# Reshaping a nanobody against bacterial cysteine dioxygenase

## The starting design

The starting design was a 115-residue nanobody modelled against strands and loops of a bacterial cysteine dioxygenase. All structures and binding effects described here, however plausible, were computed rather than measured.

Target sequence: MTHAAAADAVRPAARWQGATLKTLPDFGGSAEAVLEHFTAHPELVCDLDLMWRPGRYARNLLWNDARRSVWAMVWDRGARTAIHDHHCPCAFGIIRGSLSEFRFRALDEVRVARTSEALHRPGDMASLETTGPNIHQMVNDGDAVAISLHVYGFDHRVHESSVDREYLLAQA

Starting nanobody: QLQLVESGGGLVQAGGSMRLSCAASRNDGNDWIGWHRQAPGKQRELVAKISGESSASADSVKGRFTISRDNTKNTVYLQMNSLKVEDTAVYYCAARVPGTSYSYWGQGTQVTVSS

Co-folded model of the target and the binder:
Amino acid sequence: MTHAAAADAVRPAARWQGATLKTLPDFGGSAEAVLEHFTAHPELVCDLDLMWRPGRYARNLLWNDARRSVWAMVWDRGARTAIHDHHCPCAFGIIRGSLSEFRFRALDEVRVARTSEALHRPGDMASLETTGPNIHQMVNDGDAVAISLHVYGFDHRVHESSVDREYLLAQA
Amino acid sequence: QLQLVESGGGLVQAGGSMRLSCAASRNDGNDWIGWHRQAPGKQRELVAKISGESSASADSVKGRFTISRDNTKNTVYLQMNSLKVEDTAVYYCAARVPGTSYSYWGQGTQVTVSS
Repeated sequence: MTHAAAADAVRPAARWQGATLKTLPDFGGSAEAVLEHFTAHPELVCDLDLMWRPGRYARNLLWNDARRSVWAMVWDRGARTAIHDHHCPCAFGIIRGSLSEFRFRALDEVRVARTSEALHRPGDMASLETTGPNIHQMVNDGDAVAISLHVYGFDHRVHESSVDREYLLAQA
Repeated sequence: QLQLVESGGGLVQAGGSMRLSCAASRNDGNDWIGWHRQAPGKQRELVAKISGESSASADSVKGRFTISRDNTKNTVYLQMNSLKVEDTAVYYCAARVPGTSYSYWGQGTQVTVSS
């Protein structure tokens, strides 16, 4: 997980601007149902005034409550995350463009080995659980901006992000 | 409240060497410690990590950067050799205390590599 400079690390509430979605249908608390809804109606995300960053990705907090946060990520071409795991359940769906997802197995507390690769297209969804393999990296190696929606099992007033640890790729 | 203070940055010629230090306010013994860097307009990246007896450097700096630790001084070091202009960035150390969901970050130290 990264804060911007140290000042950002001590102000998580200041980075939270309130939900851009005025309502979030309950869907019985199901992350999958939320993602199914928005991937079926991508204009509900794409028409929002989303922040973007040249050469990297930007996180847009759309909804937050005591149990979960919902984020839109805008990925410029070449944007990538660190290789990281999660302290909470995570699910995501692709709204626009495509994203590569690599999954990993820890070799030790520092290094990982790649176990799989997937290309996710609009409408595709995936999840990671805290009780199993949950180390991945997302990459926009396509030729257009991508947008994804993420449902995380954390309250943003308590946690900066879903990231627990970051890892380095082991070389062959 | 773990506090981390980076030092050792500054201006260096390409091909030169520099050693960064990260002093921790306490010794937990179980802390996960890494060095990250962020160049202007780029995503912050992990460049080296040490945990327990394991350590590694990222591919972008492999063979040039080495992380080490002195537990008696609560200090983690980043030895940077064969520096390149593209290594110019603010370098941050970060730690995580086991059993918490918080990462602790220093204020960063600027490294500038001139050609």

Numbering runs sequentially along each chain, without an antibody scheme.

In the nanobody's framework, Leu46 lay against target Glu166, Tyr167 and Leu168, Gln43 against Arg56 and Tyr57, and Lys62 against Gln171. In its CDR2 loop, Lys49 hydrogen-bonded to the target backbone at Glu109 and Glu166, and Ser54 to target Asp108. In CDR3, Arg96 formed a salt bridge with target Asp164, and Ser101 hydrogen-bonded to target His159. Every substitution below was made in the nanobody.

## Gly52 to Ala, Ser54 to Gly, Ser55 to Asn, Ser103 to Leu

With these substitutions, predicted binding got far worse than the starting design's. No reliable pose emerged. Glycine lacks the hydroxyl that Ser54 offered target Asp108, a possible cause, although the other changes could also have contributed.

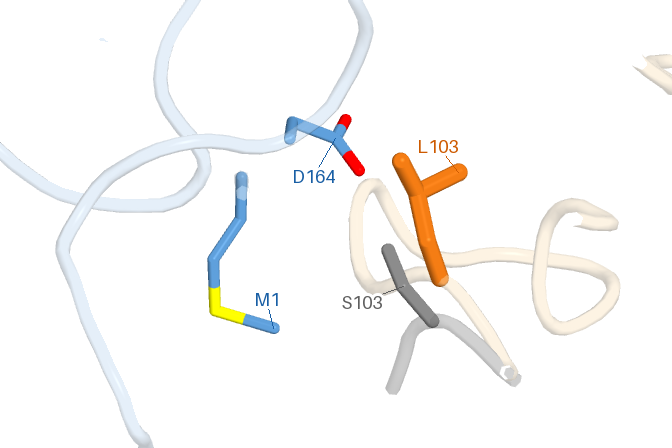
Ser103 to Leu is overlaid on the earlier pose near target Met1 and Asp164, with the old side chain gray, the new one orange and target residues blue. Each close-up shows one of several predicted models, with close polar atoms joined by dashes; the discussion ignores those that don't recur across predictions.

## Ser55 to Arg, Ser101 to Arg

This mutant's predicted binding was stronger than the starting design's, and both arginines were carried forward. Position 101 traded its hydrogen bond to target His159 for one to His87 and added a salt bridge to Asp164. Arg55 only grazed target Val110 and Arg111, while neighboring Ser54 gained a hydrogen bond to Arg111. A long, positive side chain reaching an acidic partner plausibly helped, but neither arginine was tested alone.

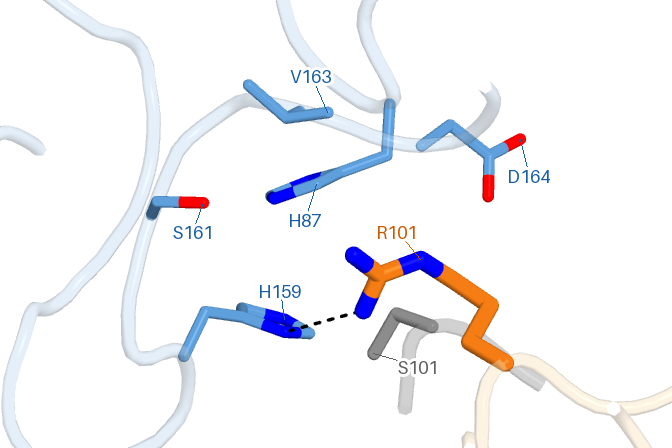
Ser101 to Arg is shown with target His87, His159 and Asp164.

## Ser54 to Tyr, Arg55 to Ser

The nanobody carrying this CDR2 pair fell far short of the best design so far in predicted binding. It could not be placed with confidence. Tyrosine holds its hydroxyl much farther out than serine does, so it may have missed the hydrogen bonds to target Asp108 and Arg111.

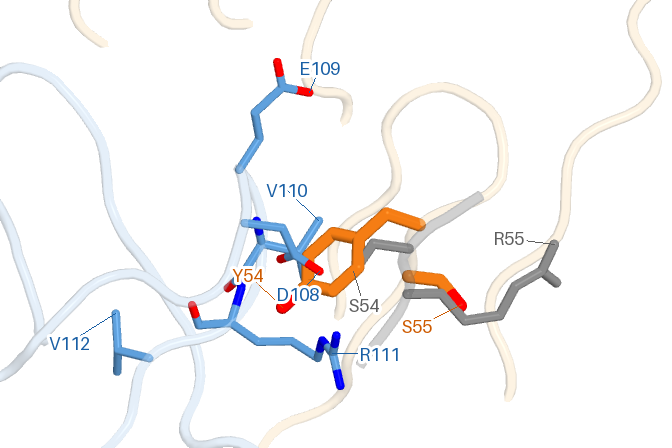
Ser54 to Tyr and Arg55 to Ser are overlaid on the earlier pose beside target Asp108 through Val112.

## Asp31 to Leu, Ser54 to Asn

When it came to this pair, computed binding dropped steeply, and the pose was uncertain. Asp31 in CDR1 had formed a salt bridge with target Arg165, which leucine cannot do. Asparagine, though polar, may also have failed to reproduce Ser54's hydrogen bonds.

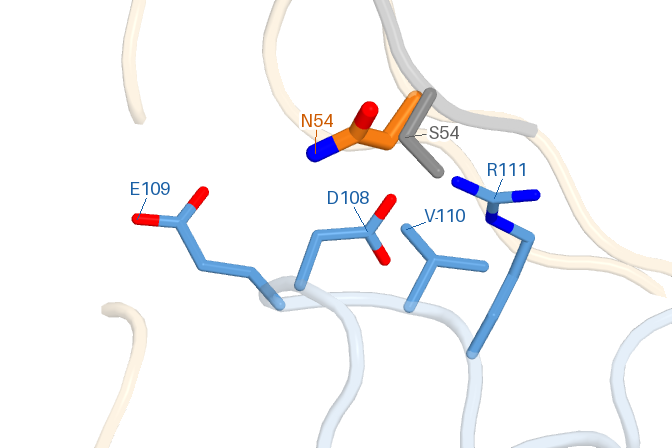
Ser54 to Asn is overlaid on the earlier pose beside target Asp108 through Arg111.

## Lys49 to His, Ser54 to Tyr

This mutant's modelled binding was far weaker than that of the best design so far, with no dependable pose. Lys49 had reached the target backbone at both Glu109 and Glu166. A shorter, mostly neutral histidine probably could not, and Ser54 was lost too.

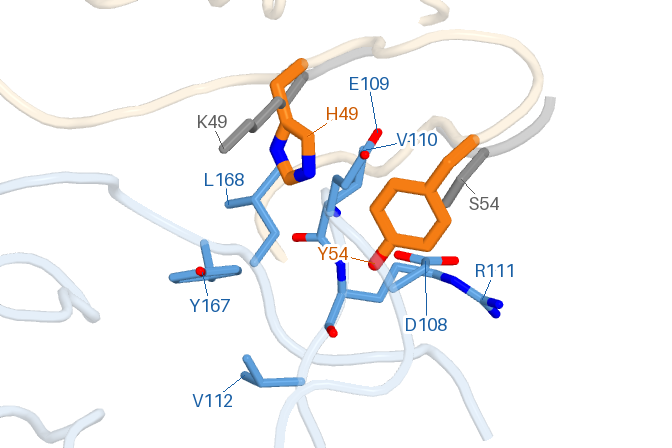
Lys49 to His and Ser54 to Tyr are overlaid on the earlier pose near target Asp108 through Val112, Tyr167 and Leu168.

## Ser54 to Gly, Arg55 to Ser

Carrying these substitutions, the nanobody was predicted to perform far below the best design so far. Its placement was unresolved. Glycine removed the side chain that had met target Asp108, Val110 and Arg111, and may have loosened CDR2.

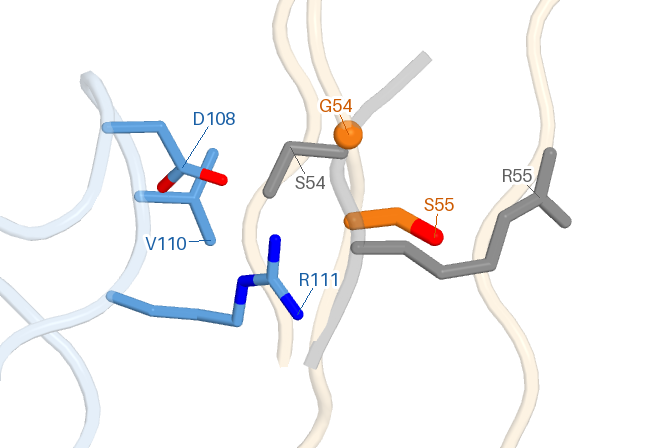
Ser54 to Gly and Arg55 to Ser are shown with target Asp108, Val110 and Arg111.

## Ser57 to Asp, Arg96 to Lys

Here predicted binding got much worse, leaving no trustworthy pose. Arg96 had engaged both the backbone and the carboxylate of target Asp164, and lysine may have kept the charge without that geometry. Asp57 also put a charge where serine had brushed the target's hydrophobic Leu168.

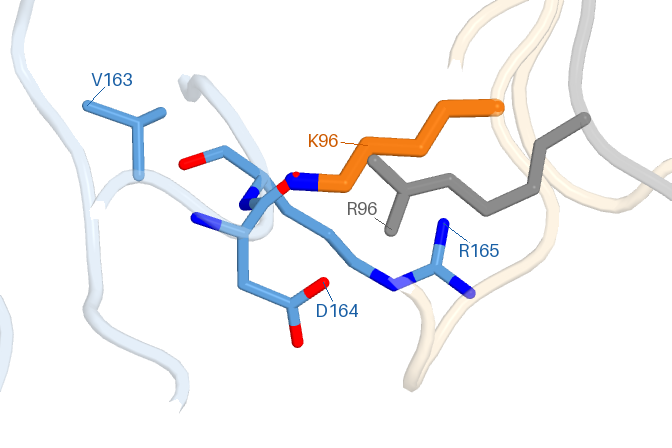
Arg96 to Lys is overlaid on the earlier pose near target Val163, Asp164 and Arg165.

## Asp31 to Arg, Ser51 to Lys, Arg96 to Thr, Arg101 to His

This mutant's expected binding was far weaker than that of the best design so far, and no clear pose was found. Both arginines paired with target Asp164 were gone, as was the serine bonded to target Glu109. Reversing the charge at position 31 probably also repelled target Arg165.

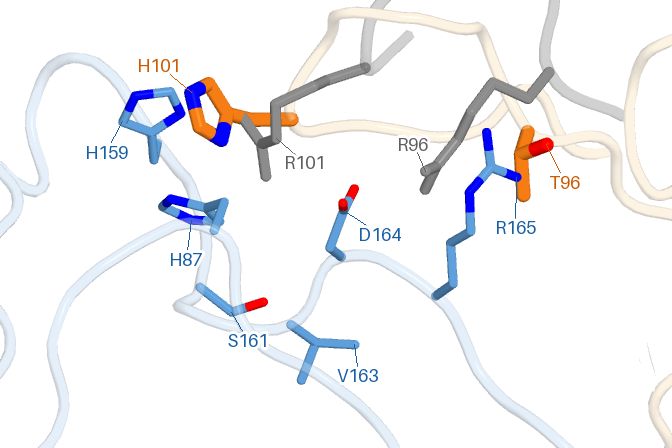
Arg96 to Thr and Arg101 to His are overlaid on the earlier pose near target His87, Asp164 and Arg165.

## Trp32 to Asp, Tyr102 to Ile

The nanobody with this pair outperformed the best design so far in predicted binding, and both substitutions were kept. Trp32 had made no lasting target contact, whereas Asp32 took over from Asp31 in the salt bridge to target Arg165. Position 32 may present the acid better, despite the like charge of target Glu109 nearby. Position 102 made no consistent contact before or after, so its contribution was unclear.

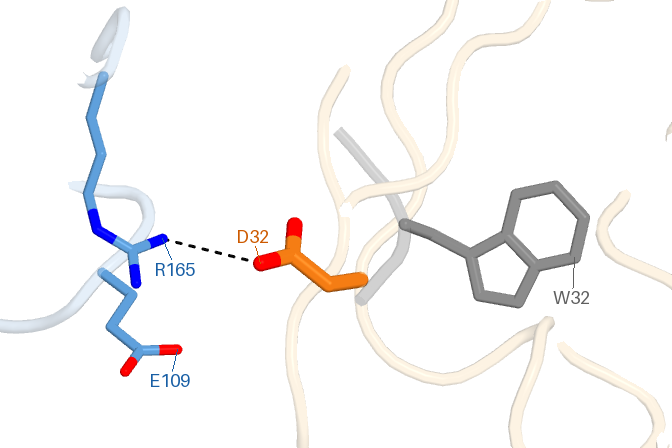
Trp32 to Asp is shown with target Glu109 and Arg165.

## Glu53 to Ser, Ser54 to Val, Arg55 to Ser, Arg96 to His

With this set, computed binding got worse. Val54 rested against target Asp108 and Val110 without serine's hydrogen bonds. His96 hydrogen-bonded to target Asp164 but formed no salt bridge. These polar losses were the likeliest causes, since contacts at positions 53 and 55 changed little.

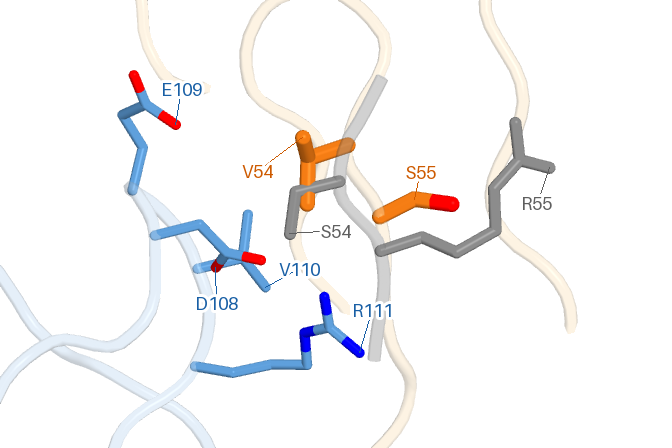
Ser54 to Val and Arg55 to Ser are shown with target Asp108 through Arg111.

## Ser54 to Arg, Ser57 to Tyr

This mutant's predicted binding was far weaker than that of the best design so far. Arg54 exchanged serine's hydrogen bonds for a salt bridge to target Asp108, while approaching the target's positive Arg111. Tyr57, like serine, only skimmed target Leu168. The contacts did not explain so large a drop.

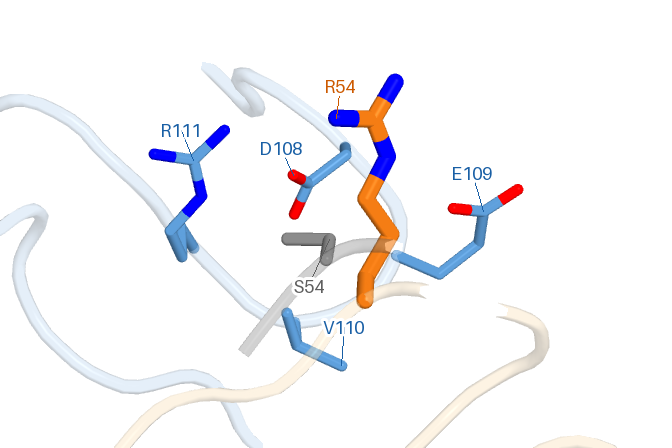
Ser54 to Arg is shown with target Asp108 through Arg111.

## Ile50 to Trp, Arg96 to Tyr

Bearing these aromatics, the nanobody trailed the best design so far by a wide margin in modelled binding. It had no convincing pose. Tyrosine could not supply Arg96's salt bridge to target Asp164, and tryptophan may have crowded CDR2, where Ile50 had scarcely met target Val110.

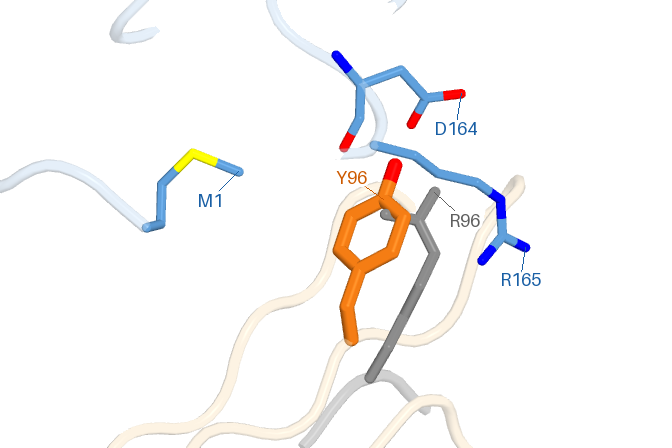
Arg96 to Tyr is overlaid on the earlier pose near target Met1, Asp164 and Arg165.

## Ser57 to Glu, Arg96 to Glu

As for these glutamates, predicted binding declined. Glu96 lay against target Arg165 and hydrogen-bonded to the backbone of target Glu166, but the links to Asp164 disappeared, probably at a cost. Ser54 also lost its hydrogen bond to target Arg111, while position 57 stayed peripheral.

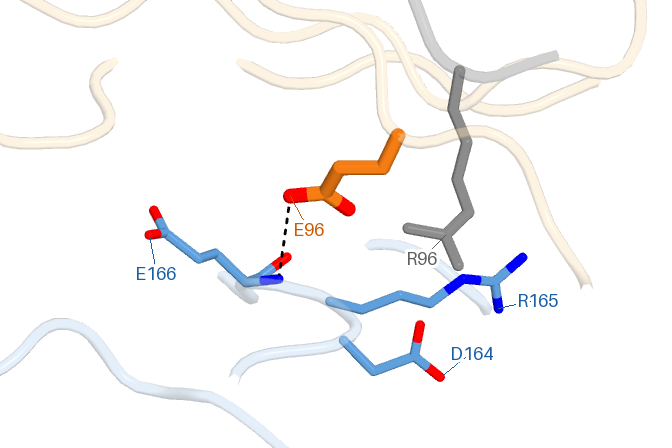
Arg96 to Glu is shown with target Asp164, Arg165 and Glu166.

## Ile50 to Phe, Ser51 to Asp, Ser54 to Gly, Ser57 to Asn

This mutant's computed binding was much weaker than that of the best design so far, and its pose was unreliable. Asp51 may have repelled target Glu109, while Gly54 again removed a hydrogen-bonding side chain.

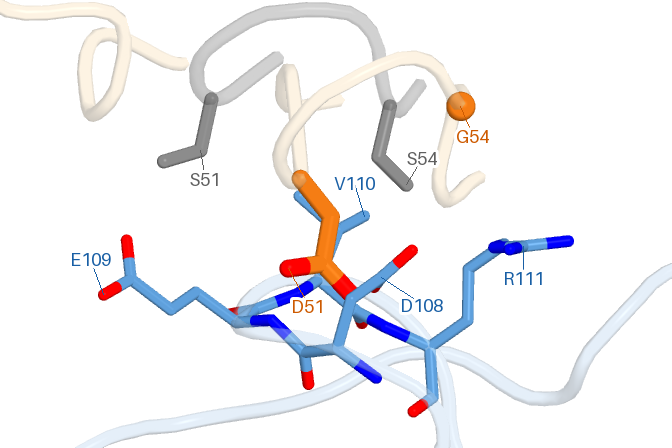
Ser51 to Asp and Ser54 to Gly are overlaid on the earlier pose beside target Asp108 through Arg111.

## Ser51 to Ala, Glu53 to Ser, Ser54 to Arg, Gly99 to Glu

The nanobody carrying this set surpassed the best design so far in predicted binding, and all four substitutions were kept. The pose shifted. Ala51 settled against target Glu109, Arg96 gained packing against target Asp164, and Arg101 hydrogen-bonded to the backbone of target His86. Arg54 lay on target Asp108 and Val110, close to the like-charged Arg111, while Ser53 and Glu99 made no persistent contact.

Arg54 had also appeared in a much poorer mutant, so its value seemingly depended on the accompanying substitutions and the pose.

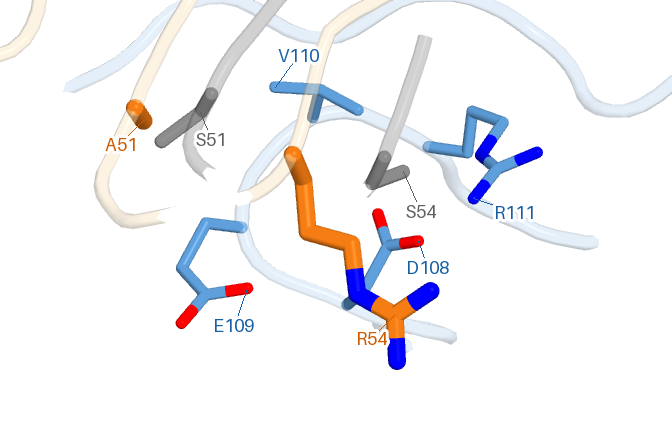
Ser51 to Ala and Ser54 to Arg are shown with target Asp108 through Arg111.

## The final design

That last mutant was the best overall, with far better predicted binding than the start. It had acquired Asp32, Ala51, Ser53, Arg54, Arg55, Glu99, Arg101 and Ile102.

Final nanobody: QLQLVESGGGLVQAGGSMRLSCAASRNDGNDDIGWHRQAPGKQRELVAKIAGSRRASADSVKGRFTISRDNTKNTVYLQMNSLKVEDTAVYYCAARVPETRISYWGQGTQVTVSS

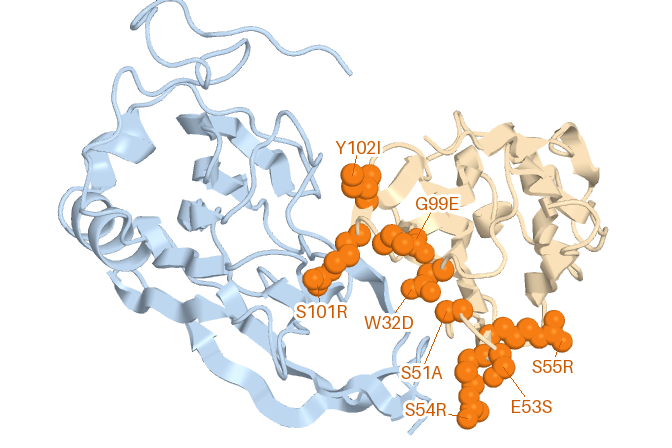
The final complex is shown with the target pale blue, the nanobody pale orange and the changed side chains as orange spheres.

## What this target wants from a binder

The predictions favored complementary charges: arginines at nanobody positions 96 and 101 for target Asp164, and aspartate at 32 for target Arg165. Around these, the best design retained a long hydrogen-bond donor, Lys49, for the target backbone, hydrophobic Leu46 against target Glu166 through Leu168, and the polar framework residues Gln43 and Lys62.

Facing target Asp108 through Arg111, the predictions favored a small, neutral residue at nanobody position 51, and at 54 either serine or, in the final combination, arginine. They disfavored every mutant that replaced Arg96, changed Ser57, put an aromatic at 50 or a charge at 51, or placed glycine, tyrosine, asparagine or valine at 54. Because substitutions always came in groups, each single-position preference remains an inference.